The starting design is a 125-residue nanobody modelled against ribosome-binding factor A. It lies along the target's N-terminal helix, with its long CDR3 loop reaching across to a neighbouring target loop.

Target sequence: MAELRAHRIAEQMKKELGEILSRKIKDPRVGFVTVTDVEVTGDLQQAKVYISVLGDEKKKQDTLLGLSKAKGFIRSEIGNRIRLRKTPEITFEFDEALEQGNRIETILRDLNK

Starting nanobody: EVQLVESGGGVVQPGGSLRLSCAASGFTVSDYIMSWVRQAPGKGPEWVSSILKKKGKTLYADSVKGRFTISRDNSKNTLYLQMNSLRPEDTALYYCARDPPHYTEDGDPFDFDHSSQGTLVTVSS

Folding the sequences together gives this model.
């Protein structure tokens, strides 16, 4: 049951983070970000947020920096939206598999024009 | 309309096997966390197993690990529970359930948005 709780919270966090990152983050360093997955530890203390960022390596690193500096705000927004006893600590990581897939799809889209 | 119709319950001796089926309509099973839940006579509900959406990672209660296997067949839109090495303490009403679109930690962890009626599994000598 504890493992199911962690996955349920992760799914809800994924939904809420999608809205927060698209509508609430105003830092110009933060590019176009998609939340692809969230993993929450069984003790609900830590959350790993996998992201995909459209753009070059500089845009990706600028985005990660901007999200890291907004971490307190993002965690506060999660706490207001999901009623948890303790909001997990949040870290952001790139989703390497999806990043590769998105790059291929972008190249194909550009070639079809 | 969302429907979940389970089957496969019955009476079996200890050490026996049963396979439960849960046919879904009105939604695609791989788009939701799907669960098997059981309720023994005079007890509250007990989570048995879940299969997560997309890649289908499976989760099990410690009491059933190594004996039960959850799976799904997307072509038939059907969820399964293979129950092996059955014990008398596995006797319960088994139902399948779909997770709600919103989850809160303070809510009832068994407040699924749709559940089947349940099928009785009796393990006795």
């Amino acid at each position: 049951m504890a493992e199911l709780r962690a996955h349920r919270i992760a799914e809800q966090m994924k939904k809420e983070l999608g809205e927060i990152l698209s509508r609430k983050i105003k830092d110009p360093r933060v590019g176009f970000v998609t939340v692809t997955d969230v993993e929450v530890t069984g003790d609900l203390q830590q959350a790993k947020v996998y992201i995909s960022v459209l753009g070059d390596e500089k845009k990706k690193q600028d985005t990660l920096l901007g999200l890291s500096k907004a971490k307190g705000f993002i965690r506060s927004e999660i706490g207001n939206r999901i009623r948890l006893r303790k909001t997990p600590e949040i870290t952001f990581e790139f989703d390497e598999a999806l990043e590769q897939g998105n790059r291929i799809e972008t190249i194909l889209r550009d070639l079809n024009k | 309309e969302v429907q979940l119709v389970e089957s496969g319950g019955g009476v079996v001796q200890p050490g026996g096997s049963l396979r439960l089926s849960c046919a879904a309509s009105g939604f695609t099973v791989s788009d939701y966390i799907m669960s098997w839940v059981r309720q023994a006579p005079g007890k509250g509900p007990e989570w048995v197993s879940s299969i997560l959406k997309k890649k289908g990672k499976t989760l099990y209660a410690d009491s059933v690990k190594g004996r039960f296997t959850i799976s799904r067949d997307n072509s038939k839109n059907t969820l399964y529970l293979q129950m092996n090495s059955l014990r008398p303490e596995d006797t319960a009403l088994y139902y399948c359930a779909r997770d709600p679109p919103h989850y809160t930690e303070d809510g009832d962890p068994f407040d699924f948005d749709h559940s089947s009626q349940g099928t009785l599994v009796t393990v006795s000598s």

Numbering is sequential along each chain, not by an antibody scheme, and residues are the binder's unless marked as the target's. Framework W47 rests on target M1 and L4. In and beside CDR2, L52 and L59 lean on target H7, while K53 and K57 form salt bridges with target E11 and E3. In CDR3, Y103 lies against the helix, and D99, E105 and D106 pair with target R8, R5 and R83, respectively.

Every structure and binding change here is computed, and none has been checked by experiment. Each design is made from, and compared with, the best so far, called the incumbent.

## Design 1

True or false: L52S/F110T is predicted to favor binding?

Result: False; it is predicted to disfavor binding. L52 covered target H7 and F110 covered target M1. With small polar replacements, no reliable pose emerges. Lost hydrophobic contact is a plausible cause, though neither mutation is isolated.

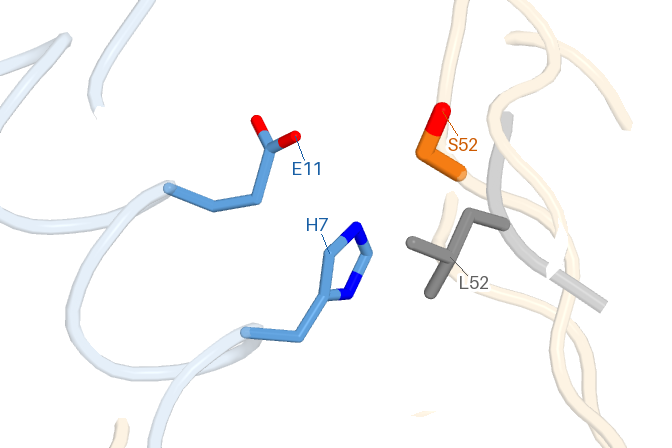
L52S beside target H7 and E11, with the old side chain gray, the new one orange and target residues blue. Dashes in these pictures mark polar contacts in a single prediction; the text counts only contacts that most of the models share.

## Design 2

Does H102Y/T104Y/F112D raise, lower or preserve predicted binding?

Result: It lowers it. These CDR3 positions only grazed target Q12, R83 and R8, respectively. The variant cannot be placed confidently, and such light contacts do not explain why.

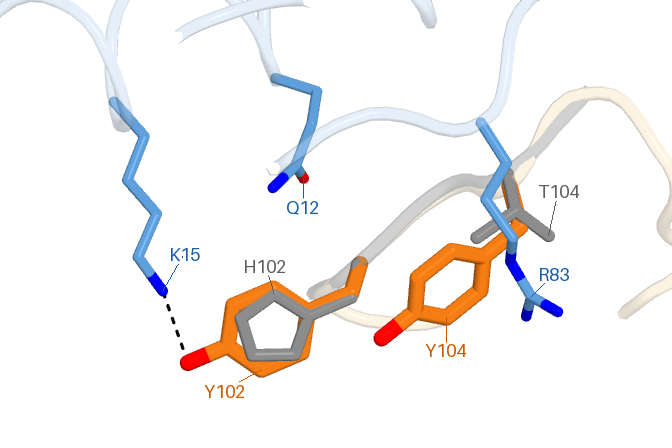
H102Y and T104Y with target Q12, K15 and R83.

## Design 3

Weaker or stronger in the model: the binder with T104Y alone?

Result: Neither. Tyrosine rests against target R83, which threonine only brushed, but the added contact brings no evident gain. The starting design remains the incumbent.

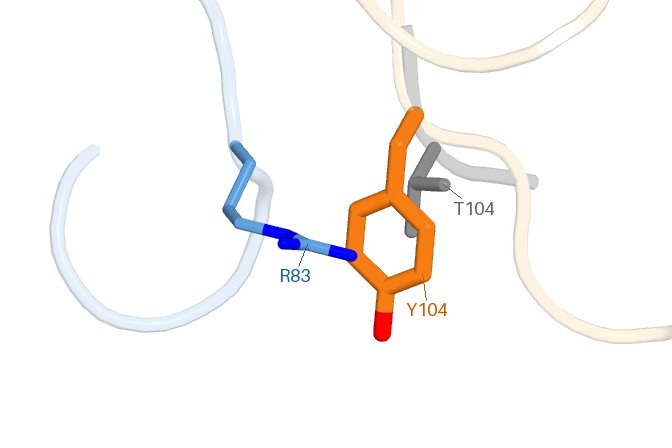
T104Y beside target R83.

## Design 4

Would one expect L52T/Y103N/F110V to bind less well than the incumbent?

Result: Yes, weaker binding is expected. Y103 lay across target R5, R8 and I9, while L52 and F110 met target H7 and M1. Shrinking all three probably strips packing from the helix, although the new pose is uncertain.

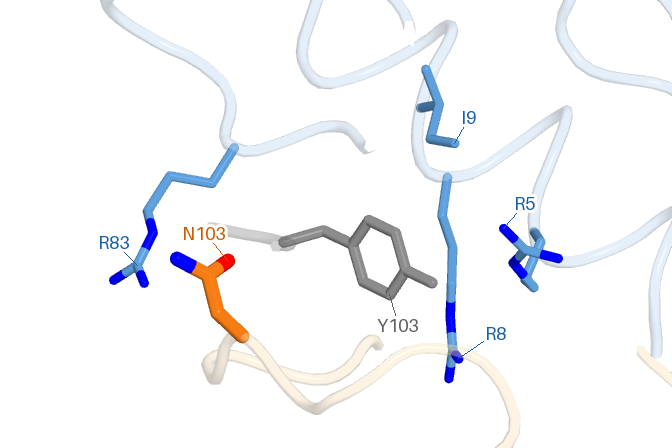
Y103N laid onto the earlier design's pose, with target R5, R8, I9 and R83.

## Design 5

Is the nanobody predicted to bind worse after S30R?

Result: No, it is predicted to bind better and becomes the incumbent. Neither side chain at this CDR1 position makes steady contact with the target, so the effect may be indirect. In CDR3, T104 and the E105 backbone gain contact with target I82, D106 settles against target R83, and E105 leaves target R85.

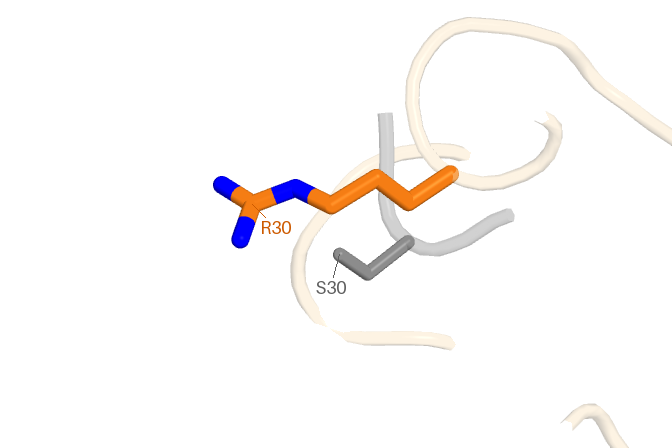
S30R, with no target residue near enough to draw.

## Design 6

True or false: T104K would favor binding in the model?

Result: False; modelled binding weakens. Threonine touched target I82 and R83. Lysine keeps only the arginine contact and brings a positive charge close to it, which suggests repulsion.

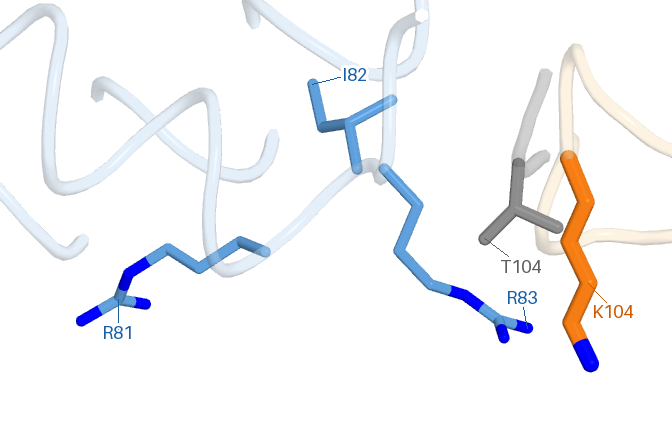
T104K with target R81, I82 and R83.

## Design 7

Does E105Q raise, lower or preserve computed affinity?

Result: It lowers it sharply. E105 formed a salt bridge with target R5, lay against target L84 and shared a backbone hydrogen bond with target I82. Glutamine, similar in size but neutral, yields no dependable pose, pointing to a role for negative charge in this basic patch.

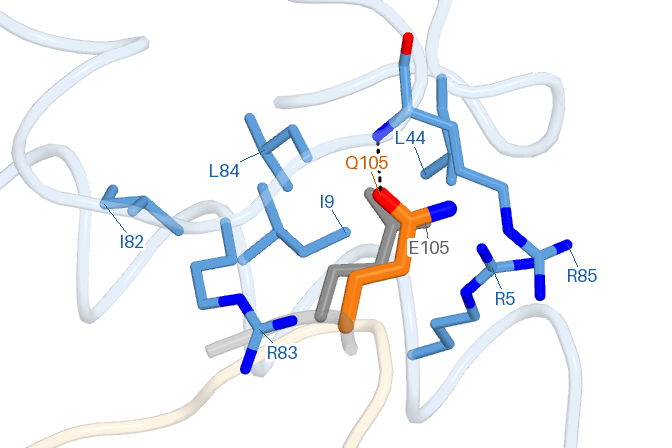
E105Q amid target R5, I9, L44 and I82 through R85.

## Design 8

Weaker or stronger, by prediction: the binder with H102D/T104Y?

Result: Stronger, and both mutations join S30R in the incumbent. Where histidine skimmed target Q12, D102 hydrogen-bonds to it and forms a salt bridge with target K15. Y104 keeps the contacts with target I82 and R83. The new polar bonds are a plausible explanation, but H102D is never tried alone.

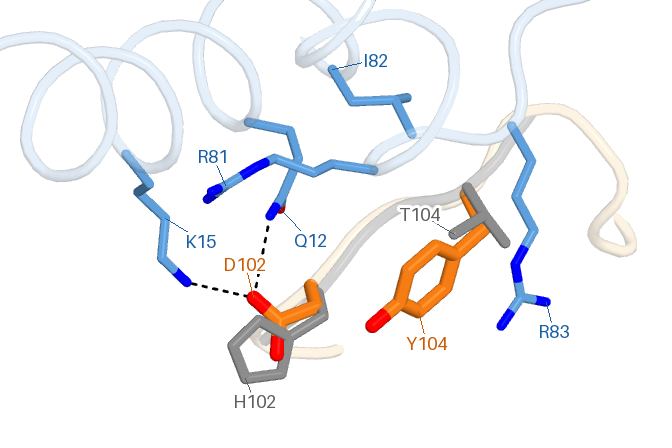
H102D and T104Y with target Q12, K15 and R81 through R83.

## Design 9

Would one anticipate weaker binding from P109A?

Result: Yes, weaker binding is predicted. Alanine keeps the backbone hydrogen bond to target R8 and even touches target M1, but K53 loses its salt bridge with target E11. Proline's rigid ring may help hold CDR3 in shape.

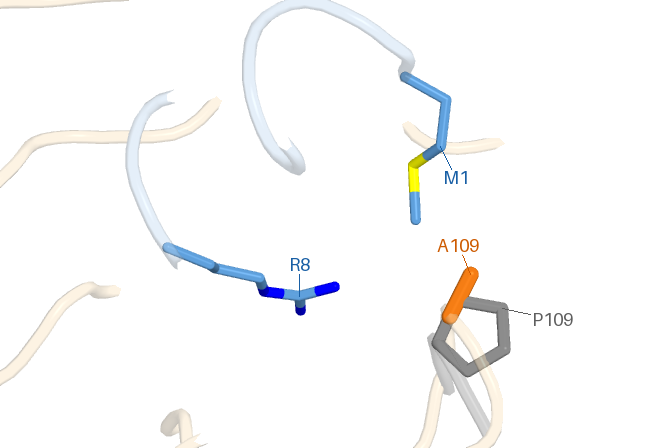
P109A with target M1 and R8.

## Design 10

Is L59Y/Y103Q/P109Y a worse binder than the incumbent in the model?

Result: Yes, far worse, with no trustworthy pose. L59 fitted against target E3, L4 and H7; Y103 spanned target R8, I9, Q12 and I82; and the P109 backbone bonded to target R8. Crowding, a lost aromatic surface or a looser loop could each contribute.

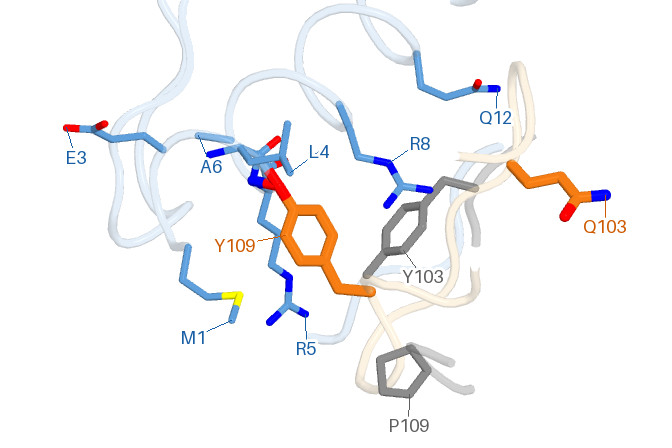
P109Y and Y103Q with target residues including M1, R5, R8 and Q12.

## Design 11

True or false: L52F/E105K/F110W is expected to favor binding?

Result: False; predicted binding falls steeply, and the pose is unresolved. Lysine reverses the charge that paired with target R5, while bulkier rings replace the residues on target H7 and M1. Repulsion would agree with the E105Q result, but the rings may share the blame.

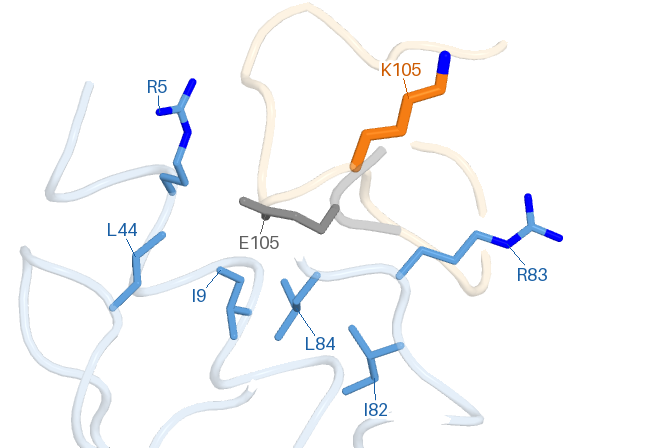
E105K with target R5, I9, L44 and I82 through L84.

## Design 12

Does P101E/D102I raise, lower or preserve modelled binding?

Result: It lowers it. E101 retains proline's backbone hydrogen bond to target K15, but nonpolar I102 cannot reproduce aspartate's bonds to target Q12 and K15. Y104 and E105 also lose target I82, and new contacts with target R8, R83 and R85 apparently do not compensate.

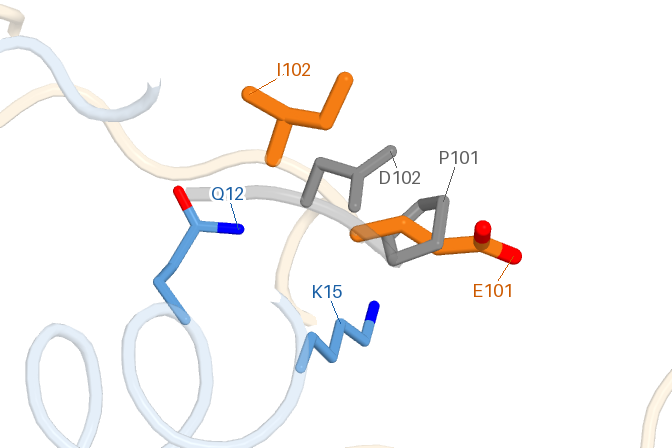
D102I and P101E with target Q12 and K15.

## Design 13

Weaker or stronger in the model: the binder with D102T?

Result: Much weaker. Threonine only grazes target Q12 and K15, giving up the hydrogen bond and salt bridge. Y104 and E105 again lose target I82, and D106 loses its salt bridge with target R83. In this version of the loop, aspartate seems to act as an anchor.

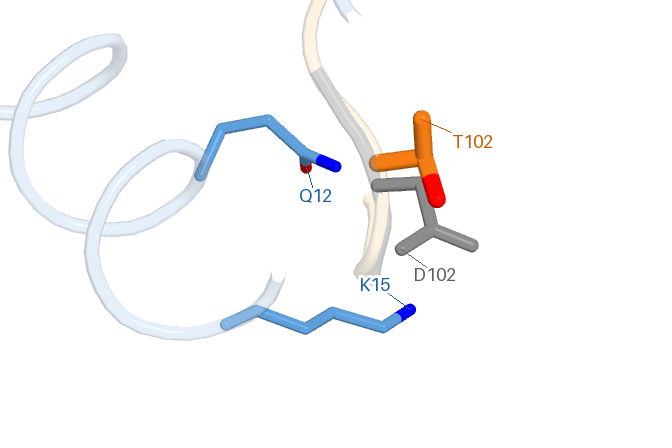
D102T beside target Q12 and K15.

## Design 14

Would one expect L52G/K53N/F112Y to bind less well than the incumbent?

Result: Yes, far weaker binding is expected, and no convincing pose forms. Glycine removes the side chain on target H7, and neutral asparagine cannot keep the salt bridge with target E11. F112 hardly reached target R8, so the CDR2 losses are likelier causes, though unproven.

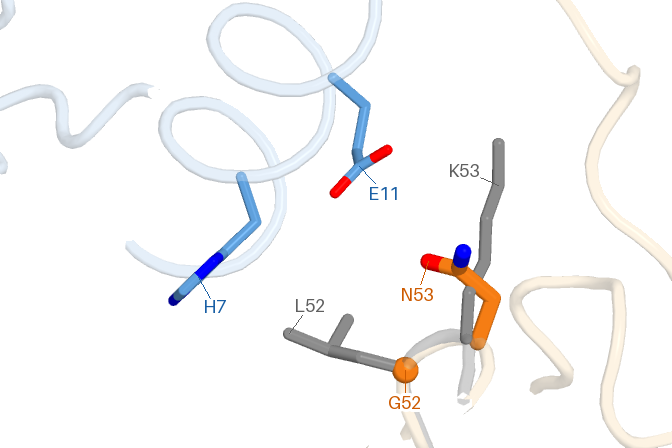
K53N and L52G laid onto the earlier design's pose, with target H7 and E11.

## Design 15

Is predicted binding worse after D102T/D106G?

Result: Yes, much worse. Two salt bridges disappear, to target K15 and R83, and G106 makes no lasting contact. L59, P101 and Y104 also lose contacts with target H7, K15 and I82, suggesting a wider loosening.

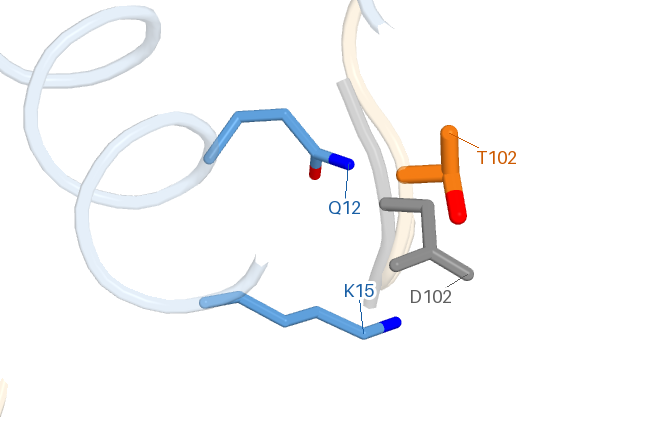
The D102T mutation of this pair, with target Q12 and K15.

## Design 16

True or false: V29L/D102T is computed to favor binding?

Result: False; computed binding declines. Position 29 in CDR1 has no steady target contact before or after, and T102 again forfeits the bonds to target Q12 and K15. I33 gains target R8 while F110 leaves target M1. The drop is milder than with D102T alone, perhaps through an indirect effect of leucine.

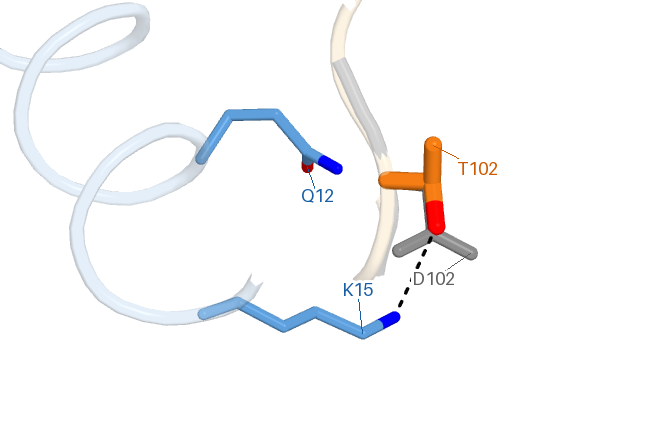
D102T near target Q12 and K15.

## Design 17

Does D102T/D106G/G107Q raise, lower or preserve predicted binding?

Result: It raises it, and all three mutations enter the incumbent. Only G107Q separates this from design 15, so glutamine makes the difference in this setting, despite having no steady target contact. Y103 trades target I9 for E11, and E105 gains target L44 and a backbone bond to target R83. Yet salt bridges to target R5, K15 and R83 are lost, so contacts alone do not explain the gain. Moving the flexible glycine from 107 to 106 may reshape the loop.

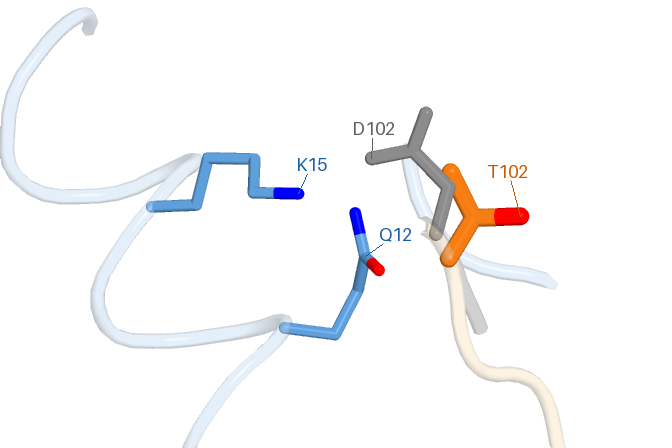
The D102T mutation of this trio, with target Q12 and K15.

## Design 18

Weaker or stronger, by prediction: the binder with P101E/T102I/F110L?

Result: Far weaker. E101 gains a backbone hydrogen bond to target K15, position 102 still skims target Q12, and neither residue at 110 holds a contact. K57 slips off target H7, which seems too little to account for so large a drop.

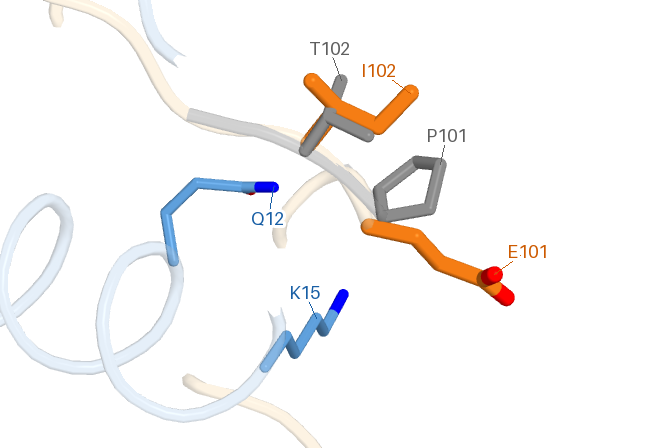
P101E and T102I with target Q12 and K15.

## Design 19

Would one anticipate weaker binding from L59V/D99Y/Y104D?

Result: Yes, much weaker binding is predicted, with no reliable pose. Valine shortens the side chain on target E3, L4 and H7, D99Y removes the charge paired with target R8, and Y104D takes the ring off target R83. Their separate effects are unknown.

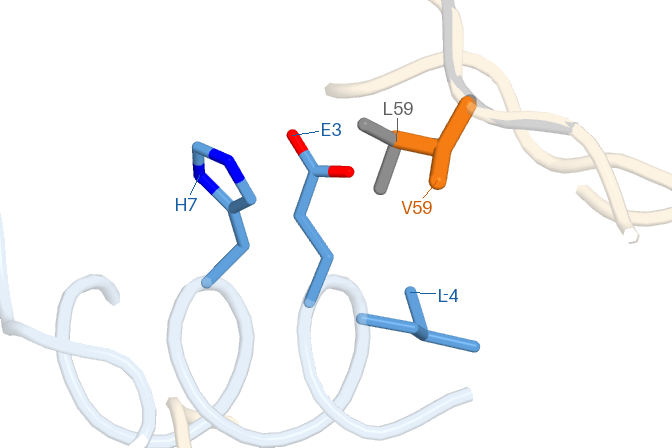
L59V laid onto the earlier design's pose, with target E3, L4 and H7.

## What the target wants

The best overall is design 17, which carries S30R/H102T/T104Y/D106G/G107Q relative to the start. It is predicted to bind far better than the starting nanobody, with a moderately confident interface.

Final nanobody: EVQLVESGGGVVQPGGSLRLSCAASGFTVRDYIMSWVRQAPGKGPEWVSSILKKKGKTLYADSVKGRFTISRDNSKNTLYLQMNSLRPEDTALYYCARDPPTYYEGQDPFDFDHSSQGTLVTVSS

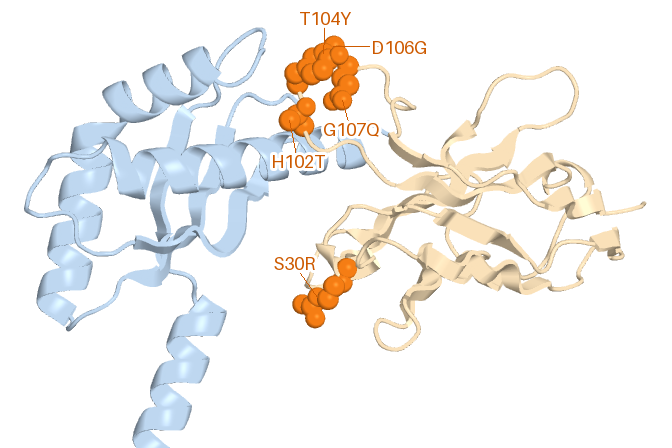
The whole final complex, with the target pale blue, the binder pale orange and side chains that differ from the start as orange spheres.

Along the target's helix, the predictions favor hydrophobic packing bordered by complementary charges. W47, L52 and L59 cover target M1, L4 and H7, aromatic Y103 lies across target R8, E11 and Q12, and K53, K57 and D99 pair with target E11, E3 and R8. Support for these comes from modelled contacts and combined mutations.

Single mutations argue more directly for proline at 109 and for an acid at 105, which in the final model pairs with target R85. Position 104 accepts neutral threonine or tyrosine against target R83. Aspartate is favored over threonine at 102, although threonine succeeds alongside D106G/G107Q. R30 and Q107 show that residues without steady target contact can also improve predicted binding.

The predictions disfavor a positive charge at 104, neutralizing E105 and shrinking several helix-facing side chains together. They also suggest judging CDR3 mutations in combination, because one neighbouring change can reverse an outcome.